# Redesigning an antibody against archaeal adenosylmethionine decarboxylase

The target, adenosylmethionine decarboxylase: MNIKYLYAKLNGCRPDKLADEKVLVRLLDDISSEINVHVVKRMSHYYGPGVSVVFLLAESHISVHTWPELGFADFEIVSCTGNSDVNKGLEMAAKALGATKVDKQISEYKQNVPVINIRKRRESKI

The starting antibody Fv, numbered sequentially along each chain: VH: EVQLQQSGPVLVKPGASVKISCKASGYTFTRYLIHWVRQSNGKSLEWIGRINTDSGDTSYKHNFKDKASLTVDKSSSTAYMELHSLTSEDSAVYYCARLYFEYWGQGTTLTVSS VL: QAVVTQESALTTSPGETVTLTCRSSTGAVTREHLANWVQEKPDHLFTGLIAGTDYRLPGVPARFSGSLIGDKAALTITGAQTEDEAIYFCALLYDDHWVFGGGTKLTVL

Backbone model:
């Protein structure tokens, strides 16, 4: 199993987008759908004017933290699914937030991790 | 309606300290940071600093770092600026302004006179 | 120390398009400078118009727009009105602090 880590600093972002909790939650939902990751739990906090949004994925996460007063966002995707296009996720975030400069770093580690049967647990709760 | 109501004019002698208040109404105070800006002799504006009204985190222009101290009282939705070791060069109109400089207080005239 | 420079005065007529500029002593103005535009009317009535280069603040008339033109930030008033006679300040962000320009007096005749 390959674990991909994407870290990015988004600069020159639109302050109105960075301060909008609903826009940021929707952005992470759209990214999660596009890169085919399963969202387990959504958490967000508005601490004014900045926002933090963290999505718990199956054994990983996606997050954004914003500083509207500086036009800046800190964006992270960690994915264990192997086929996830983390670059597409970043492209979507940069476009949605109007970033004019993106400083990214991608790391990939190979790890033997047992498959967790999360689907069966969710079905039993339905 | 958003309002920033500042304390009244102040006349003091050199060496004094003063505390200027900025009471916010018409919005959730902790959702928007507050800037402090001064205007000397009706000329250009000088940014002094800003405060995050939720965390209390501050940032100051370098030349104001030892001159100004910014605080907030969340329970009264009030931001404060304390000015120290005043000189005649500090005579100005002082403003508070919200996050995007969209709303401003009415100004507080400070006169430092020997 | 960065210096922010604006035209000292401009004159226009009702219905005309006028552009005010904002220049940085450190080089080209970019979106990272988060150019803000503020209007001062008589009796120290300050109102924000534009934040983050081009974000028109709520309640600001559509005739006001912000942009980058060449190496400068710009405020454009498309179809100036007599009530637009005012002093206009720009502010640029440098890391974590703001620097205001000297202001432009706009006269609408």
């Amino acid at each position: 199993m390959n674990i991909k880590y994407l870290y990015a600093k988004l600069n020159g972002c639109r302050p109105d987008k960075l301060a909008d909790e609903k826009v940021l939650v929707r952005l992470l939902d759209d990214i999660s759908s596009e890169i085919n990751v399963h969202v387990v739990k959504r958490m967000s906090h508005y601490y004014g004017p900045g926002v933090s949004v963290v999505f718990l994925l199956a054994e990983s996460h996606i997050s954004v933290h914003t500083w509207p007063e500086l036009g800046f966002a800190d964006f992270e995707i960690v994915s264990c699914t192997g086929n996830s296009d983390v670059n597409k996720g970043l492209e979507m975030a940069a476009k949605a937030l109007g970033a004019t400069k993106v400083d990214k770093q991608i790391s990939e580690y190979k790890q033997n991790v047992p498959v967790i049967n999360i689907r069966k647990r969710r079905e039993s709760k339905i | 309606e958003v309002q920033l109501q500042q304390s009244g004019p102040v006349l003091v002698k050199p060496g004094a300290s003063v505390k200027i208040s900025c009471k916010a109404s018409g919005y959730t105070f902790t959702r928007y940071l507050i800037h402090w800006v001064r205007q000397s002799n009706g000329k250009s504006l000088e940014w002094i600093g800003r405060i995050n009204t939720d965390s209390g985190d501050t940032s100051y222009k370098h030349n104001f770092k030892d001159k100004a101290s910014l605080t907030v009282d969340k329970s009264s939705s009030t931001a404060y600026m304390e000015l120290h070791s005043l000189t005649s060069e500090d005579s100005a109109v002082y403003y508070c302004a919200r996050l995007y400089f969209e709303y401003w207080g009415q100004g507080t005239t400070l006169t430092v006179s020997s | 120390q960065a210096v922010v420079t604006q035209e000292s005065a401009l004159t226009t007529s009702p219905g005309e398009t006028v552009t005010l500029t904002c220049r940085s002593s450190t080089g080209a103005v970019t979106r990272e400078h988060l150019a803000n535009w503020v209007q001062e009317k008589p009796d120290h009535l300050f109102t924000g118009l534009i934040a983050g280069t081009d974000y028109r603040l709520p309640g600001v008339p559509a005739r006001f727009s912000g942009s980058l033109i060449g190496d400068k930030a710009a405020l454009t008033i498309t179809g100036a009105q007599t009530e637009d006679e005012a002093i206009y300040f720009c502010a640029l962000l440098y890391d974590d602090h703001w620097v205001f320009g000297g202001g432009t007096k706009l006269t609408v005749l």

Every structure and outcome below was computed, so treat them as predictions that no experiment has checked.

## Round 1: VL G52M

VL Gly52, in CDR-L2, only grazed the target's Pro15. Our model estimated that G52M greatly diminished binding. The variant could not be placed reliably on the target, perhaps because methionine needs room that glycine does not.

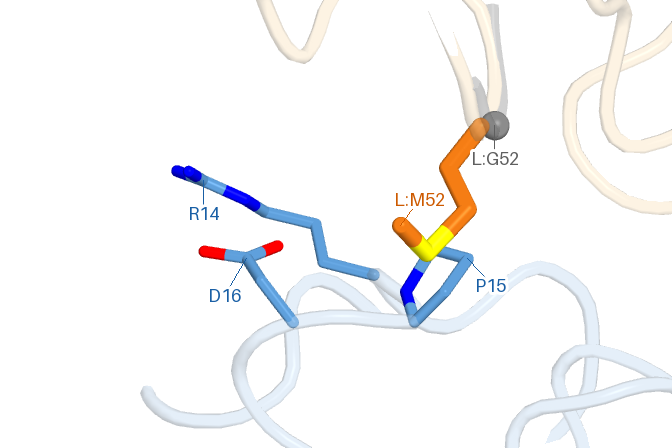
VL G52M laid onto the parent's pose near target Arg14, Pro15 and Asp16, with the old side chain in gray, the new one in orange and the target in blue. Throughout, dashed lines are the polar contacts of just the one model drawn; some don't hold up in repeat predictions, and the text doesn't count them.

## Round 2: VH L99T

VH Leu99, in CDR-H3, rested against the target's Pro49 and Glu69. The L99T variant was predicted to bind about the same, so the parent sequence stayed. Threonine kept Pro49 but lost Glu69, while VL Glu32 picked up the target's Gly12. Leucine's full reach seemed dispensable.

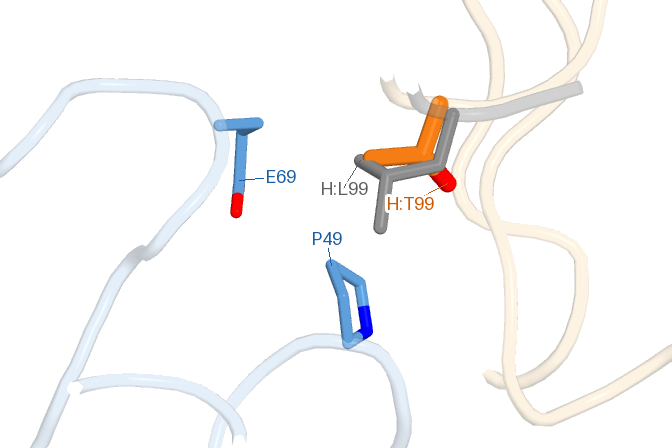
VH L99T with target Pro49 and Glu69.

## Round 3: VL L93D

VL Leu93, in CDR-L3, lay against the target's Leu70. The model suggested that L93D left affinity far lower than before, and it found no convincing complex. Aspartate is costly to strip of water, which probably made it a poor neighbor for a leucine, especially with the target's acidic Glu69 nearby.

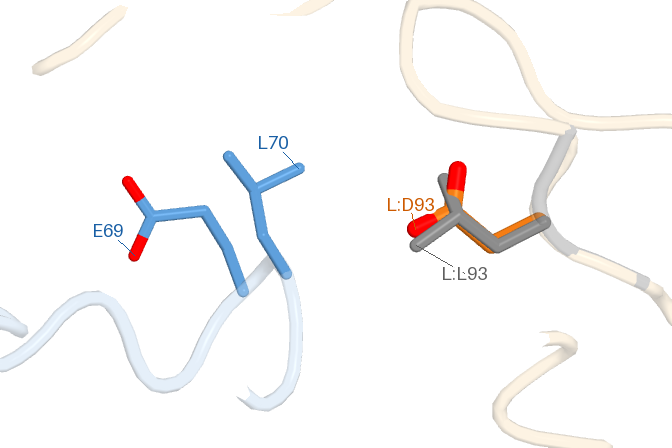
VL L93D laid onto the parent's pose, with target Glu69 and Leu70.

## Round 4: VL Y55W

VL Tyr55, in CDR-L2, leaned on the target's Asp16. For Y55W, the predicted consequence was a gain in binding, and the variant became the parent sequence. Tryptophan met the same aspartate, so its advantage may have come from a broader ring system covering that spot more fully.

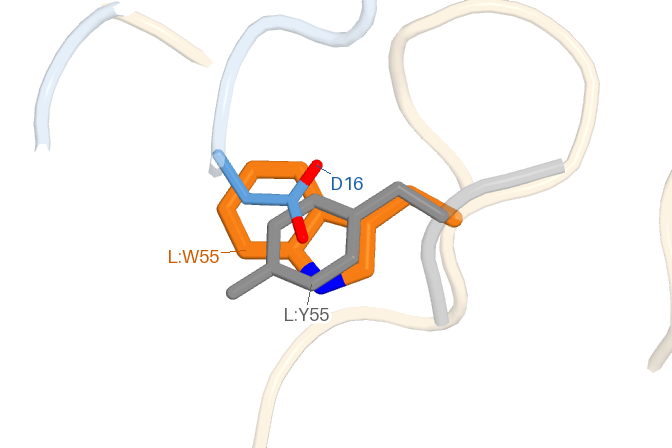
VL Y55W with target Asp16.

## Round 5: VH T30I + VH Y100I + VL W55V

VH Thr30 brushed the target's Tyr47 and Gly48, VH Tyr100 sat against its Pro15, and VL Trp55 covered its Asp16. Our model estimated that replacing all three sharply weakened binding. No dependable binding arrangement emerged. Trading two aromatic rings for smaller, branched side chains plausibly removed too much surface, but no single replacement could be blamed.

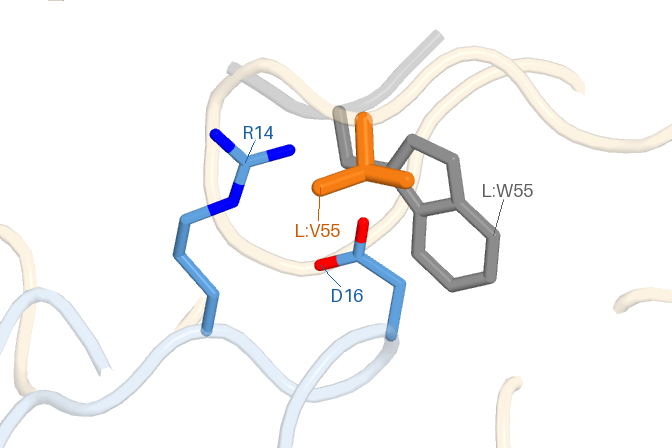
VL W55V with target Arg14 and Asp16.

## Round 6: VL G52L

VL Gly52 lay just within reach of the target's Pro15. The L variant, G52L, was predicted to bind far worse, and its position on the target was left uncertain. With both leucine and methionine faring badly, the likeliest reading was that this site lacks space for a large side chain, or that the loop depends on glycine's backbone flexibility.

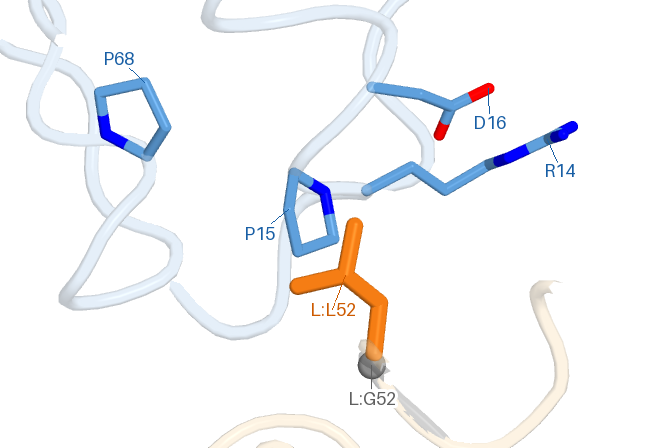
VL G52L laid onto the parent's pose, with target Arg14, Pro15, Asp16 and Pro68.

## Round 7: VL W55H

VL Trp55 lay over the target's Asp16. The model suggested that W55H left affinity much lower than before. Histidine still touched Asp16, and VL Leu34 even gained a contact with the target's Pro15, so the contacts alone did not explain the drop. The predicted order of tryptophan, then tyrosine, then histidine did fit a preference for a large, less polar ring.

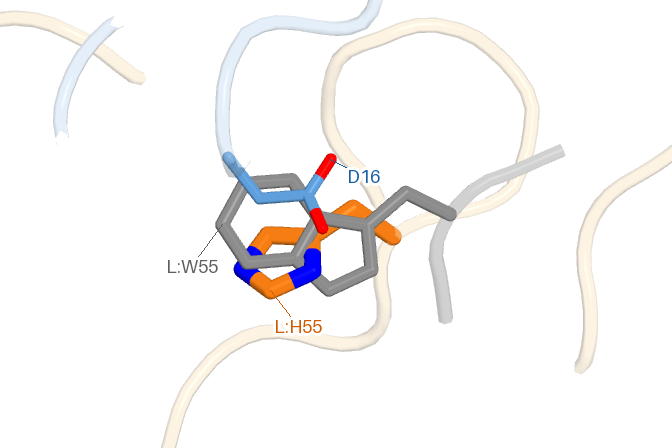
VL W55H with target Asp16.

## Round 8: VH N52V + VH Y100F + VL W98R

VH Asn52 donated a hydrogen bond to the backbone of the target's Gly48, VH Tyr100 met its Pro15, and VL Trp98 skimmed its Glu69. Together, the replacements brought a predicted gain in binding, and all three entered the parent sequence.

VH Val52 gave up the hydrogen bond and only brushed Gly48. VH Phe100 reached both Pro15 and Pro68 on the target, a natural pairing because proline rings stack well against aromatic faces. VL Arg98 made little contact with Glu69, though its positive charge may have suited that acidic neighbor. The credit belonged to the set as a whole.

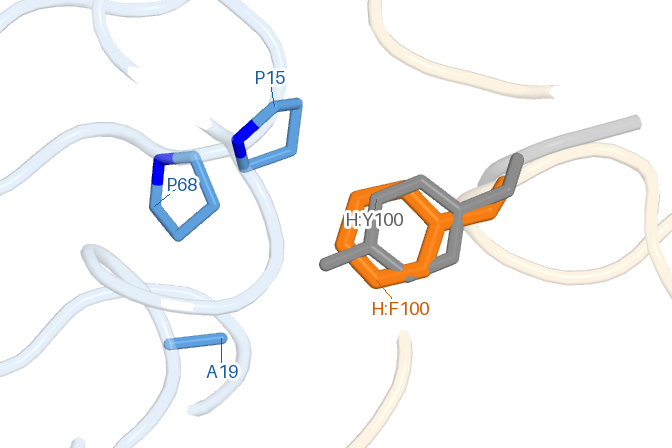
VH Y100F with target Pro15, Ala19 and Pro68.

## Round 9: VH L99Y + VH F100L + VL E32R

VH Leu99 touched the target's Pro49 and Glu69, VH Phe100 its Pro15 and Pro68, and VL Glu32 its Asn11 and Lys101. Our model estimated that this combination severely diminished binding, and it could not settle on a complex. Tyrosine may have crowded VH position 99, leucine lacked the flat face of Phe100, and arginine brought a positive charge toward the target's Lys101. Any of these could have contributed.

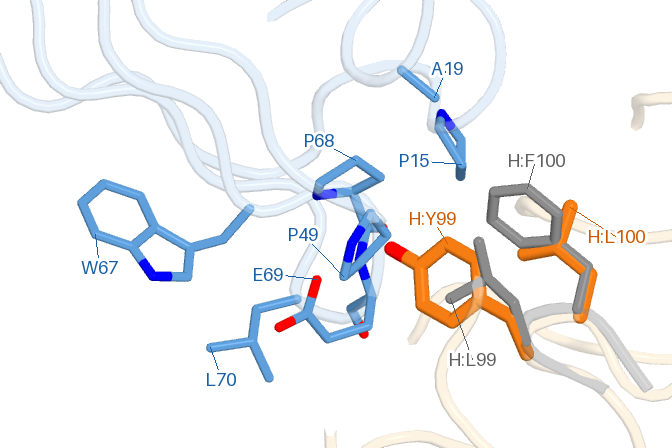
VH L99Y + VH F100L laid onto the parent's pose, with target Pro15, Ala19, Pro49, Trp67, Pro68, Glu69 and Leu70.

## Round 10: VH L33V

VH Leu33, in CDR-H1, bridged the target's Pro49 and Glu69. The L33V variant was predicted to bind worse. Valine held on to Pro49 but no longer reached Glu69, suggesting that leucine's extra length mattered here. A close approach between two positive residues, VL Arg31 and the target's Arg14, also disappeared, but evidently this did not compensate.

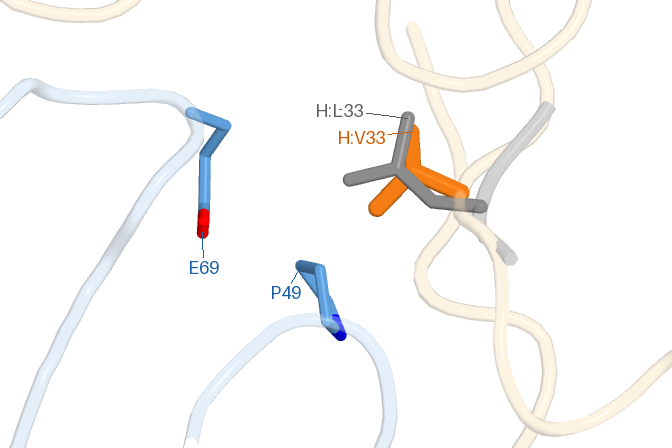
VH L33V with target Pro49 and Glu69.

## Round 11: VH F100Y

VH Phe100 nestled against the target's Pro15 and Pro68. The model suggested that F100Y left affinity about where it was, and phenylalanine was retained. Tyrosine kept only Pro15, while VL Arg31 again lost its close approach to the target's Arg14. Either ring seemed to serve, which argued against Y100F alone explaining the gain in round 8.

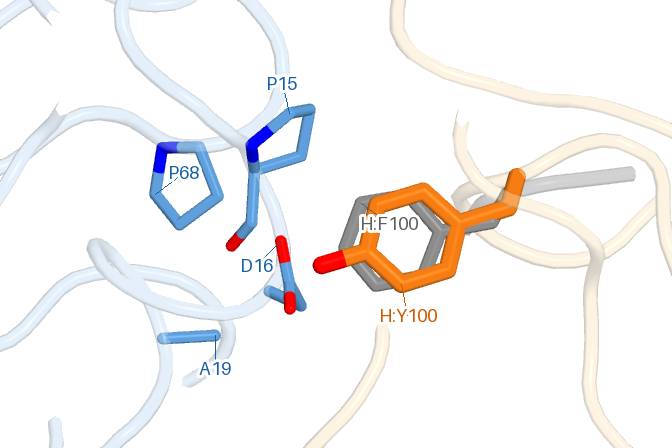
VH F100Y with target Pro15, Asp16, Ala19 and Pro68.

## Round 12: VH D54V + VL E32P + VL L93T

VH Asp54 grazed the target's Tyr47, VL Glu32 met its Asn11 and Lys101, and VL Leu93 touched its Leu70. These replacements made no real difference to predicted binding and were not carried forward.

VH Val54 settled against the target's Gly48, VL Pro32 shifted to its Gly12, and VL Thr93 had no lasting contact. The pairing of VL Arg31 with the target's Arg14 also vanished, so gains and losses may have cancelled. The result hinted that aspartate's charge in round 3 had cost more than the missing leucine.

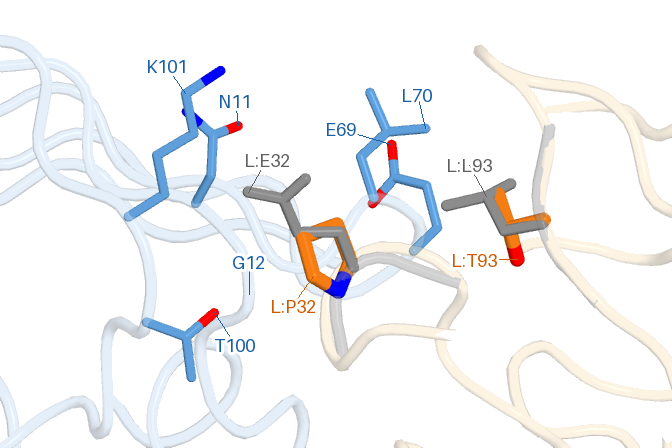
VL E32P + VL L93T with target Asn11, Gly12, Glu69, Leu70, Thr100 and Lys101.

## Round 13: VH L99T

VH Leu99 still touched the target's Pro49 and Glu69, as in round 2, but the parent sequence now carried the replacements from rounds 4 and 8. Our model estimated that L99T boosted binding, and it was carried forward.

Threonine again kept Pro49 and let go of Glu69, so its own contacts did not explain the different outcome. One possibility is that a smaller, more polar residue left room for VL Arg98 near Glu69. A replacement that looks neutral in one background can be worth testing in another.

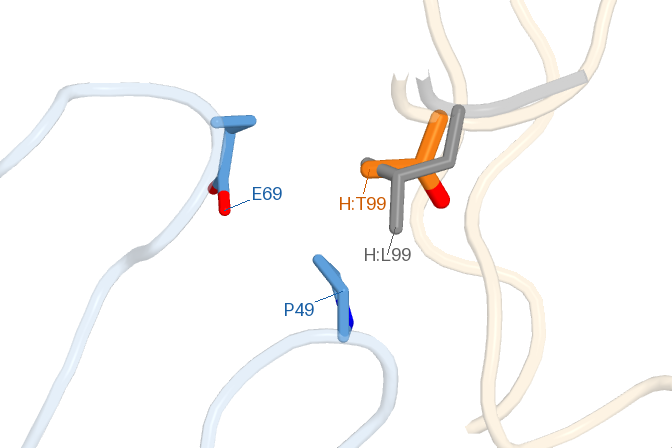
VH L99T with target Pro49 and Glu69.

## Round 14: VH Y32F + VL R31I + VL L34F

VH Tyr32 lightly touched the target's Gly48 and Pro49. VL Arg31 rested on its Thr100, close to the like-charged Arg14, and VL Leu34 lay against its Leu70 and Gly71. The triple variant was predicted to bind worse, so the parent sequence stood.

VH Phe32 brushed only Gly48. VL Ile31 removed the like-charge pairing and touched the target's Gly12 and Thr100, while VL Phe34 added its Pro15 and Glu69 to the existing contacts. VL Glu32 exchanged simple packing for a salt bridge with the target's Lys101. These mostly attractive changes did not explain the loss, a reminder that more contacts need not mean a better fit.

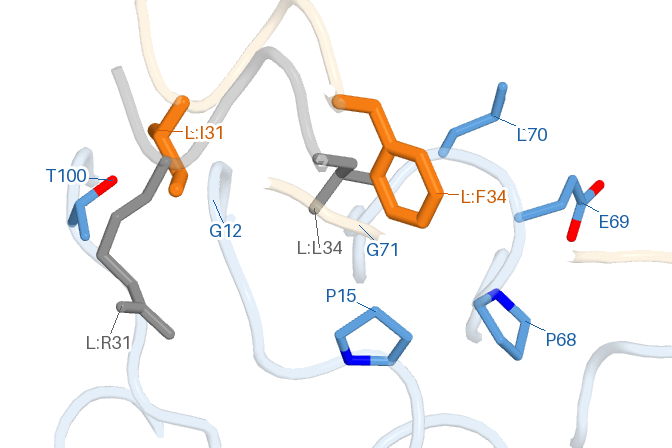
VL L34F + VL R31I with target Gly12, Pro15, Pro68, Glu69, Leu70, Gly71 and Thr100.

## Round 15: VH R31S

VH Arg31, in CDR-H1, lay along the target's Tyr46. The model suggested that R31S left affinity lower than before. Serine still touched Tyr46 and made a backbone hydrogen bond to it, but such a bond does not require serine, and the starting arginine had made one too. The long arginine side chain probably offered the tyrosine more surface.

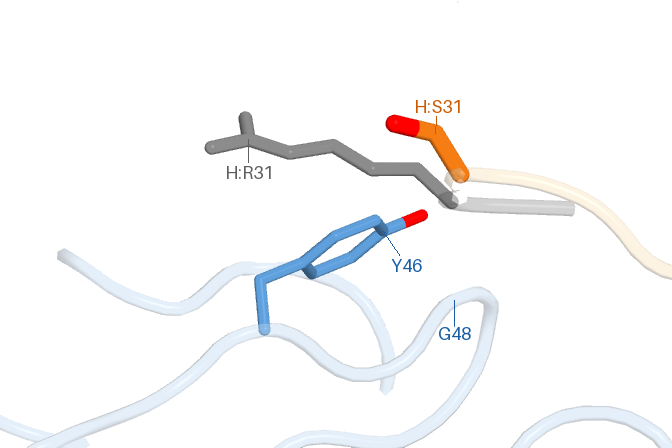
VH R31S with target Tyr46 and Gly48.

## Round 16: VL D95S

VL Asp95, in CDR-L3, made only glancing contact with the target's Leu70. D95S had essentially no consequence for predicted binding and was not kept. Serine stayed just as peripheral, suggesting that the charge here mattered little.

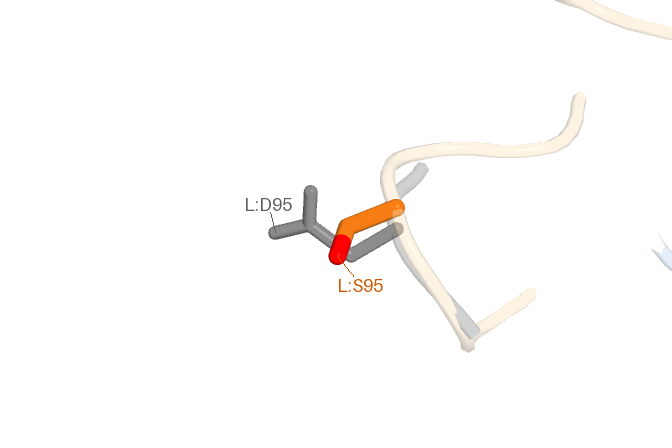
VL D95S, with no target residue close enough to be drawn.

## The best design and what the target favors

The best design came from round 13 and carried VH N52V + L99T + Y100F and VL Y55W + W98R. It was predicted to bind far better than the starting antibody, with a confidently modelled interface.

Its sequence: VH: EVQLQQSGPVLVKPGASVKISCKASGYTFTRYLIHWVRQSNGKSLEWIGRIVTDSGDTSYKHNFKDKASLTVDKSSSTAYMELHSLTSEDSAVYYCARTFFEYWGQGTTLTVSS VL: QAVVTQESALTTSPGETVTLTCRSSTGAVTREHLANWVQEKPDHLFTGLIAGTDWRLPGVPARFSGSLIGDKAALTITGAQTEDEAIYFCALLYDDHRVFGGGTKLTVL

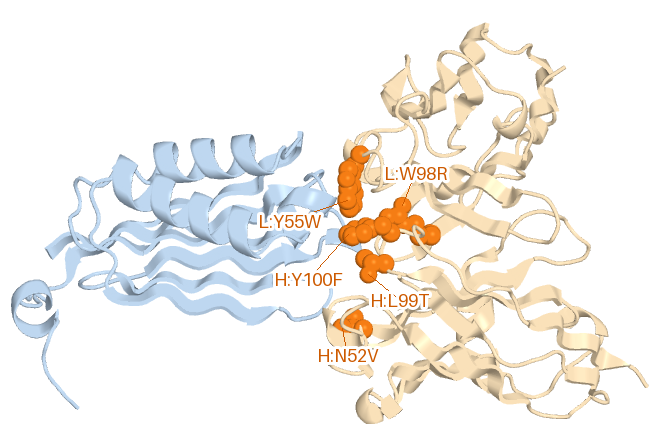
The whole final complex, with the target in pale blue, the binder in pale orange and side chains that differ from the start as orange spheres.

The predictions favored aromatic cover around the target's Pro15. Tryptophan did best at VL 55, where it finally touched both Pro15 and Asp16, and either phenylalanine or tyrosine served at VH 100. Around the target's Pro49 and Glu69, they favored leucine's reach at VH 33 and, in the later background, a compact threonine at VH 99. VL Arg98 ended up hydrogen-bonded to the backbone of Glu69, though it was never tested alone. The target's Tyr46 preferred arginine to serine at VH 31.

VL Leu34 and Leu93 gave the target's Leu70 hydrophobic partners, while VL Arg31 met its Thr100 and VL Glu32 its Asn11 and Lys101. VL Arg31 remained near the target's Arg14, but no variant that relieved this pairing came out ahead.

The predictions argued against bulk in place of VL Gly52, a negative charge at VL 93, a small ring at VL 55 and a shorter side chain at VH 31 or VH 33. Both combinations that removed the ring at VH 100 also fared very badly, so keeping it aromatic looked the safer choice.